# Substitutions in a nanobody against a hemerythrin-like domain-containing protein

The target, a hemerythrin-like domain-containing protein: MTQIEWDDSLSVGIKLIDEQHKMLIQRIKDLSDAVEQARGLEKILQTLDFMIDYTEFHFSTEEKHMKKLGYPAFDVHKKQHDEFNSTLDCLVEDFEEEGATDALSISINTFLINWLVKHIKSMDKKFGEFLQKKEFEI

The starting nanobody (both chains numbered sequentially): QLQLVESGGGLVQAGGSMRLSCAASGTLIGYELGWHRQAPGKQRELVAKIGYFITDYDDSVKGRFTISRDNTKNTVYLQMNSLKVEDTAVYYCAAYRRFRKTWAYWGQGTQVTVSS

The predicted pose of the binder on its target:
Amino acid sequence: MTQIEWDDSLSVGIKLIDEQHKMLIQRIKDLSDAVEQARGLEKILQTLDFMIDYTEFHFSTEEKHMKKLGYPAFDVHKKQHDEFNSTLDCLVEDFEEEGATDALSISINTFLINWLVKHIKSMDKKFGEFLQKKEFEI
Amino acid sequence: QLQLVESGGGLVQAGGSMRLSCAASGTLIGYELGWHRQAPGKQRELVAKIGYFITDYDDSVKGRFTISRDNTKNTVYLQMNSLKVEDTAVYYCAAYRRFRKTWAYWGQGTQVTVSS
């Protein structure tokens, strides 16, 4: 199964955002571990639920600061968050209907890893650059 | 798929305390639990909502009400202190779908009556 680790290439230069990204990476690792170690349905469900809630919290943190500070690319950034939420919600509905199969759990984990890395490198780094250039603190 | 059952309502004197309980059956993946209330002649309003990282309260109850969750019992509580006559309402437990930003499941409601 695909694994993810934090490294400094993922830093966006903003402590609050980097710490939340590290927490997201840890939640994805917890899901991967629960699936690979066959820890059972209840553990997979708990890990997934916690990660979904943390994702909402993280997006809300970014969007709140972008809106408050007048970030020019807010609408484009928020659109990516909305598309992720829609896709993830569909996958979770499948999970609830079909149960926690290994295949579906791997699909969710792979989607999360691929999306998170792309989003950080393309979108969150631009927001980090905006904050540093303007010397905003969040 | 998700069923919510409230308990703990009743009659209480102004200044008193009461604790409401909401037991959930079914999966809570992607949901937050919360409490709404509907006073006579008024619109239903959010009282409190609880997630893992964010707890949200209506301004009228901040400092008096506390929402909490017992994950081992799949139960959410609303501790109501310093009750006022204005808190008289039917209180509903509800489940909020995080990413759809909508309240999808509702309990039957429990009456809270605060007497002066």

Every structure and binding outcome here came from computation, not from experiment.

## 1. I29M and F99K

The binder's Ile29 rested against target Leu45 and Val92, and its Phe99 against target Ile52 and Asn85. For I29M with F99K, the predicted outcome was a loss of affinity. The variant could not be placed reliably, so contacts offered no explanation, and the starting design stayed.

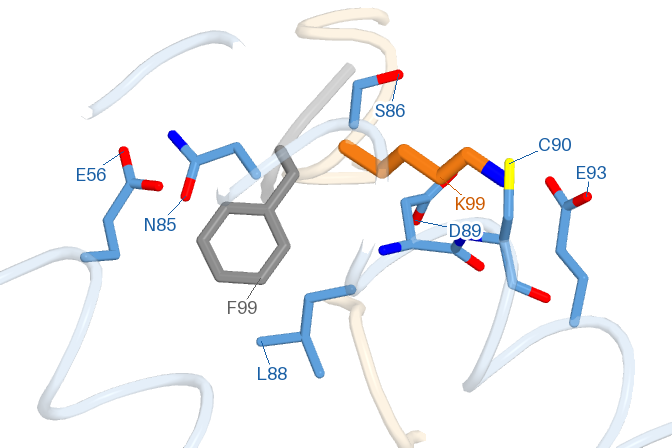
F99K overlaid on the earlier pose near target Asn85, Leu88 and Asp89, with the old side chain gray, the new one orange and target residues blue. The close-ups each come from a single predicted structure, whose polar contacts are dashed; some don't hold up in repeat predictions, and the text doesn't count them.

## 2. R98I and F99L

The binder's Arg98 formed salt bridges with target Asp49 and Asp53, while its Phe99 touched target Ile52 and Asn85. Our model estimated that R98I with F99L greatly boosted binding, making this the best design so far.

Ile98 packed against target Ile52, Asp53 and Glu56. Leu99 kept the old contacts and added target Leu88 and Asp89, and binder Ile29 gained target Leu48. Aliphatic side chains probably fitted this partly nonpolar helical surface better, though neither substitution could be credited alone.

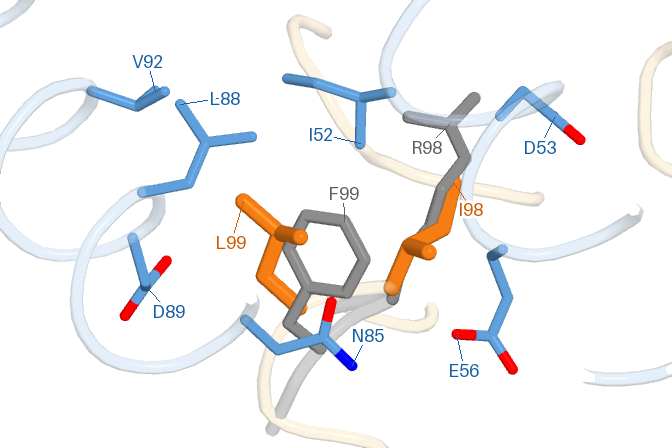
R98I and F99L beside target Ile52, Asp53, Glu56 and Leu88.

## 3. G30M and Y52V

The backbone of binder Gly30 hydrogen-bonded to target Asp49. Binder Tyr52 lay against target Phe50 and hydrogen-bonded to Asp49 and, through backbone, Asp53. With G30M and Y52V, predicted affinity fell sharply.

The nanobody docked differently, with Met30 against target residues including Leu41, Leu45 and Phe95, and Val52 without a stable partner. The original arrangement may have lacked room for methionine.

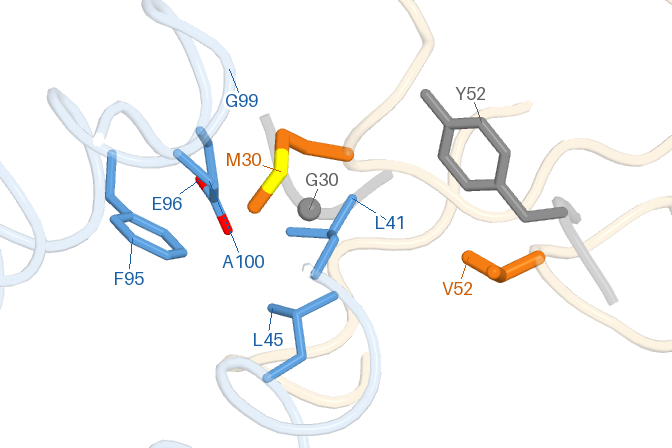
G30M and Y52V, with the old binder overlaid on the new pose and target Leu41, Leu45 and Phe95 drawn.

## 4. I54D and K101Y

Binder Ile54 touched target Phe57, and binder Lys101 sat near the similarly charged target Lys78. For I54D with K101Y, the predicted outcome was a large loss of affinity. No trustworthy pose emerged, but aspartate would plausibly be a poor partner for a phenyl ring on an acidic surface.

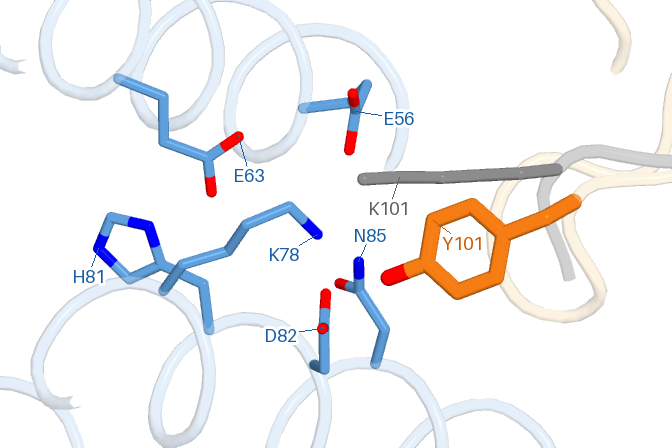
K101Y overlaid on the earlier pose near target Glu56, Lys78 and Asp82.

## 5. Y52D and F53S

Binder Tyr52 contacted target Asp49, Phe50 and Asp53, while binder Phe53 nestled among target Phe50, Asp53, Tyr54 and Phe57. Our model estimated that Y52D with F53S diminished binding.

The pose changed, and neither new residue held a lasting contact. Losing aromatic packing and adding negative charge near the target's aspartates could both have contributed.

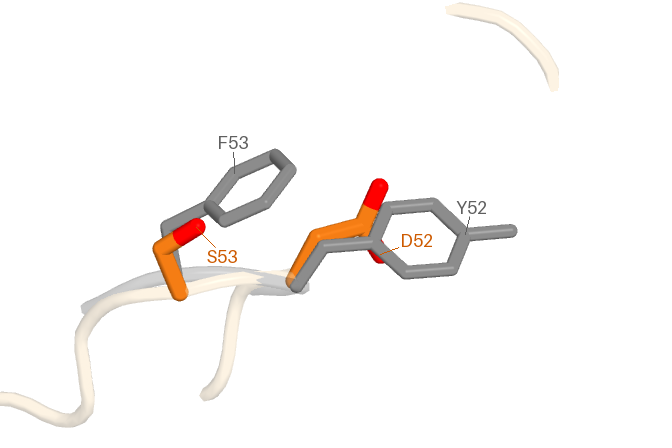
Y52D and F53S, with the old binder overlaid on the new pose and no target residue close enough to draw.

## 6. F53W and L99K

Binder Phe53 occupied the target's aromatic patch, and binder Leu99 touched target Ile52, Asn85, Leu88 and Asp89. Once F53W and L99K were introduced, predicted affinity fell steeply.

Trp53 retained phenylalanine's partners. Lys99 gained hydrogen bonds and a salt bridge to target Glu56 but lost target Leu88. Elsewhere, binder Ile29 lost target Leu48, and binder Tyr52 its backbone hydrogen bond. The new polar contacts probably did not repay the cost of stripping water from lysine.

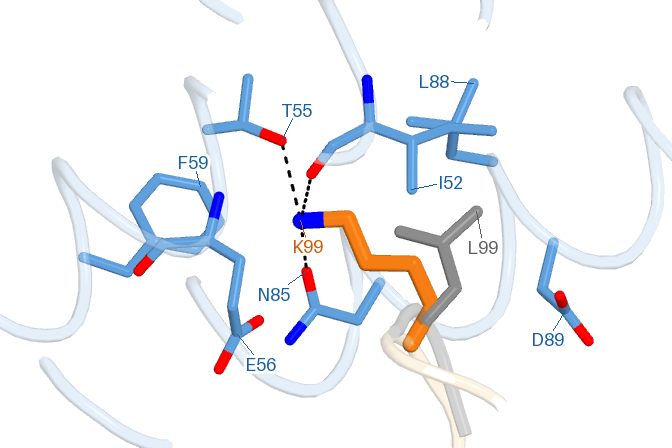
L99K among target Ile52, Thr55, Glu56 and Leu88.

## 7. Y52R and L99F

Binder Tyr52 hydrogen-bonded to target Asp49 and Asp53, and binder Leu99 lay against target Ile52 and Leu88. For Y52R with L99F, the predicted outcome was a loss of affinity.

Arg52 formed salt bridges with both aspartates, and Phe99 kept leucine's partners. However, binder Ile98 lost target Ile52 and binder Ile29 lost target Leu48, suggesting that the replacements disturbed the surrounding fit.

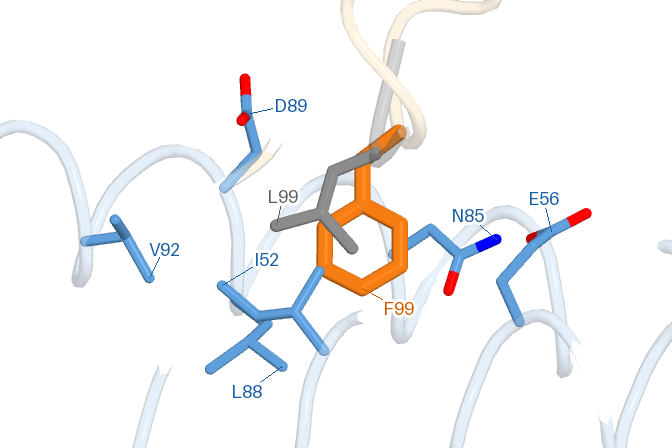
L99F beside target Ile52, Asn85, Leu88 and Asp89.

## 8. L99K and K101Q

Binder Leu99 touched the patch around target Ile52 and Leu88, and binder Lys101 lay near target Lys78. Our model estimated that L99K with K101Q weakened binding.

Gln101 hydrogen-bonded to target Glu56. Lys99 again bonded to target Thr55, Glu56 and Asn85 while losing Leu88. This repeat with a different companion substitution pointed toward lysine as the liability.

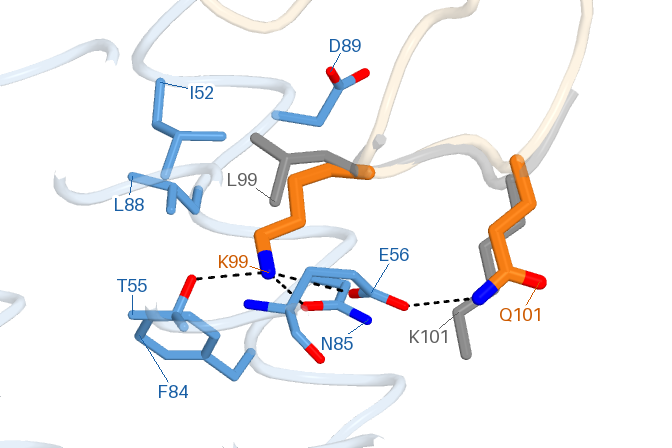
L99K and K101Q near target Thr55, Glu56, Asn85 and Leu88.

## 9. I98R and L99H

Binder Ile98 and Leu99 both packed against target Ile52 and its surroundings. With I98R and L99H, predicted affinity dropped markedly.

The pose shifted. Arg98 recovered its original salt bridges, but His99 now lay against target Asp89, Val92 and Glu93, and binder Arg97 lost its bridge to Asp89. Neither new residue covered target Ile52, which likely mattered more than the restored charge pairing.

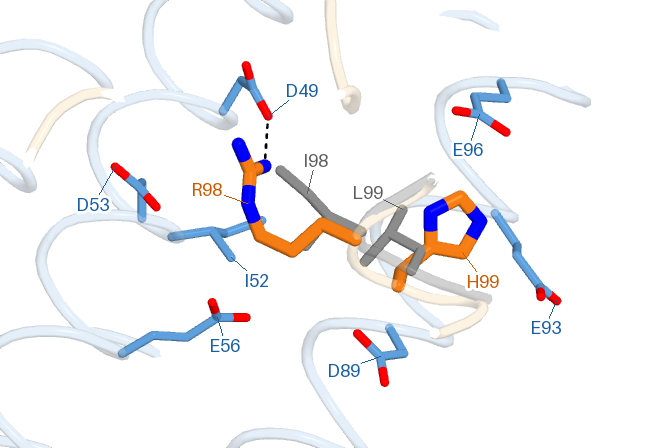
I98R and L99H near target Asp49, Asp53 and Asp89, with the old binder overlaid on the new pose.

## 10. I29V and A104E

Binder Ile29 touched target Leu45, Leu48 and Asp49, whereas binder Ala104 had no consistent partner. For I29V with A104E, the predicted outcome was a gain of affinity, and this became the best design so far.

Val29 kept the same partners, and Glu104 did not engage the target steadily either. The contacts did not explain the gain.

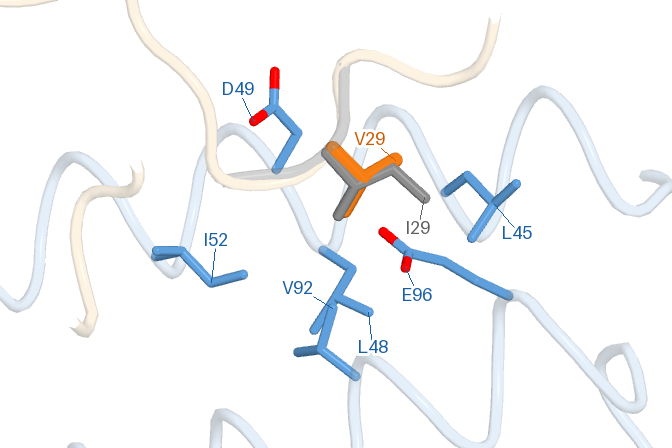
I29V beside target Leu45, Leu48 and Asp49.

## 11. E32S and L99E

Binder Glu32 sat near the likewise negative target Asp53, and binder Leu99 touched target Ile52, Asn85, Leu88 and Asp89. Our model estimated that E32S with L99E greatly diminished binding.

The variant's placement was uncertain. Putting a carboxylate on nonpolar residues beside target Asp89 may have outweighed any relief from removing Glu32.

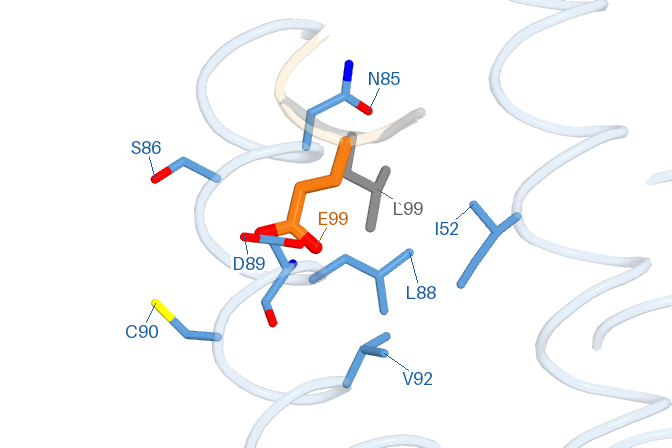
L99E overlaid on the earlier pose near target Ile52, Leu88 and Asp89.

## 12. Y52L and R97H

Binder Tyr52 contacted target Asp49, Phe50 and Asp53, and binder Arg97 formed salt bridges with target Asp89 and Glu96. After Y52L and R97H, predicted affinity held roughly steady, and the pair was not adopted.

Leu52 packed against target Phe50 and Asp53 without hydrogen bonds, His97 only grazed target Asp89, and binder Val29 lost target Leu48. The missing interactions appeared dispensable here.

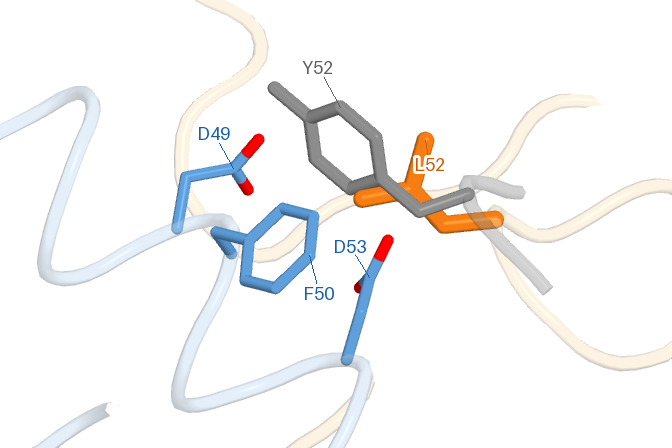
Y52L beside target Asp49, Phe50 and Asp53.

## 13. G51S and R97H

Binder Gly51 brushed target Asp53, while binder Arg97 paired with target Asp89 and Glu96. For G51S with R97H, the predicted outcome was essentially no change in affinity, and neither was kept.

Ser51 and His97 made only marginal contact with target Asp53 and Asp89, respectively. Arg97 again seemed replaceable, perhaps because binder Arg100 still paired with Asp89.

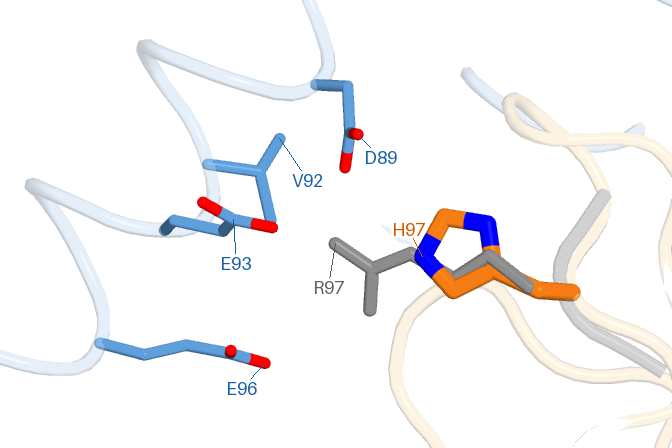
R97H near target Asp89, Glu93 and Glu96.

## 14. R97Y and R100N

Binder Arg97 bridged to target Asp89 and Glu96, and binder Arg100 to target Asp89 and Glu93. Our model estimated that R97Y with R100N severely weakened binding.

The nanobody adopted another pose, in which neither replacement held onto the target. Removing both arginines probably left this acidic cluster without a countercharge.

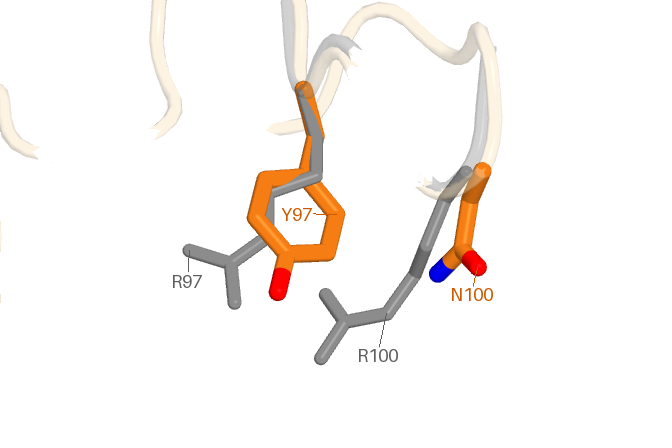
R97Y and R100N, with the old binder overlaid on the new pose and no target residue near enough to draw.

## 15. T27Y and F53N

Binder Thr27 scarcely reached target Glu96, while binder Phe53 lay against target Phe50, Asp53, Tyr54 and Phe57. With T27Y and F53N, predicted affinity fell sharply.

In a different pose, Tyr27 touched target Glu97 and Asn53 hydrogen-bonded to target Glu42. As in variant 5, a small polar residue seemed unable to hold the aromatic patch.

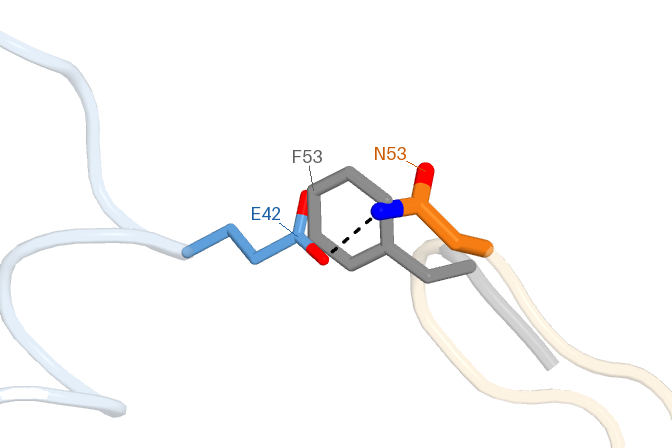
F53N near target Glu42, with the old binder overlaid on the new pose.

## 16. Y52N and I54V

Binder Tyr52 contacted target Asp49, Phe50 and Asp53, and binder Ile54 touched target Phe57. For Y52N with I54V, the predicted outcome was little change in affinity, so the best design so far stood.

Asn52 hydrogen-bonded to both aspartates and touched Phe50, while Val54 still reached Phe57. The smaller residues apparently did much the same jobs.

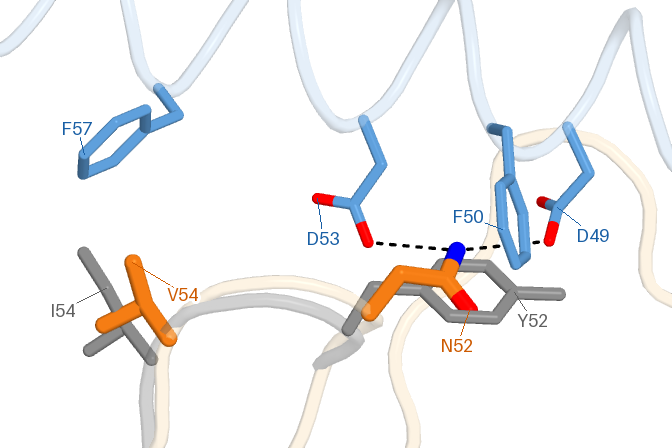
Y52N and I54V beside target Asp49, Phe50, Asp53 and Phe57.

## 17. Y31R and R100H

Binder Tyr31 skimmed target Asp49, and binder Arg100 paired with target Asp89 and Glu93. Our model estimated that Y31R with R100H left binding about the same, and the pair was not retained.

His100 hardly contacted Asp89, while Arg31 took over the bridge to target Glu96 from binder Arg97. Enough positive charge probably remained facing the acidic cluster.

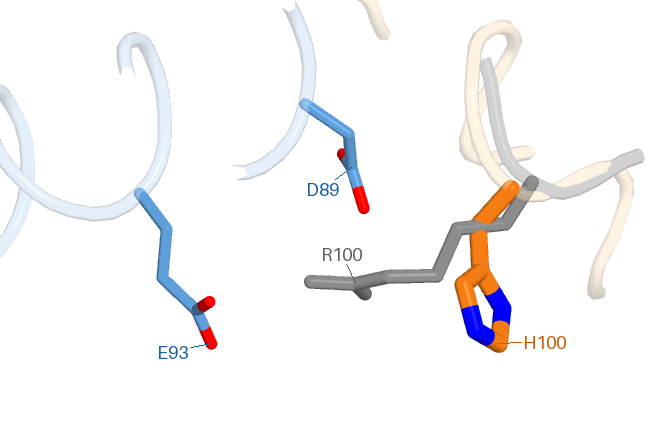
R100H near target Asp89 and Glu93.

## 18. V29K and F53H

Binder Val29 touched target Leu45, Leu48 and Asp49, and binder Phe53 sat in the aromatic patch. Once V29K and F53H were introduced, predicted affinity dropped steeply.

Lys29 bridged to target Glu42 but lost Leu48, and His53 hydrogen-bonded to target Asp53 but lost Phe50. Binder Tyr52 also lost its hydrogen bonds. Polar contacts again seemed a poor exchange for nonpolar packing.

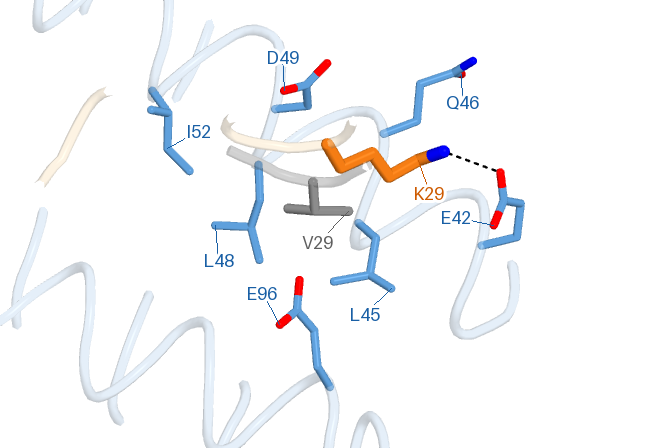
V29K near target Glu42, Leu45, Leu48 and Asp49.

## What this target wants from a binder

Variant 10 was the best overall, carrying I29V, R98I, F99L and A104E, with a confidently modelled interface and far better predicted binding than the start.

Its sequence: QLQLVESGGGLVQAGGSMRLSCAASGTLVGYELGWHRQAPGKQRELVAKIGYFITDYDDSVKGRFTISRDNTKNTVYLQMNSLKVEDTAVYYCAAYRILRKTWEYWGQGTQVTVSS

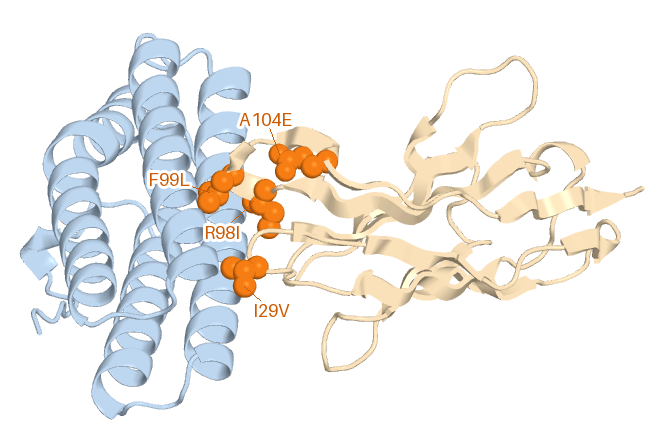
The final complex, with the target pale blue, the binder pale orange and side chains that differ from the start as orange spheres.

Because substitutions came in pairs, preferences at single positions remained inferences. The predictions favored aliphatic residues in the binder's CDR3, with Ile98 and Leu99 covering target Ile52 and Leu88. They also favored binder Phe53 against target Phe50, Tyr54 and Phe57, and branched nonpolar residues at binder positions 29 and 54. At least one arginine at binder position 97 or 100 appeared necessary opposite target Asp89, Glu93 and Glu96. Binder position 52 was more forgiving, accepting tyrosine, leucine or asparagine, although variants with valine, aspartate or arginine there fared worse.

The predictions argued against charged or polar residues at binder position 99, polar replacements for Phe53, and losing both arginines together. More tentatively, they disfavored bulk at position 30 and charge at 29 or 54. Acidic as this surface was, the favored designs covered its nonpolar patches with nonpolar side chains and placed their salt bridges alongside.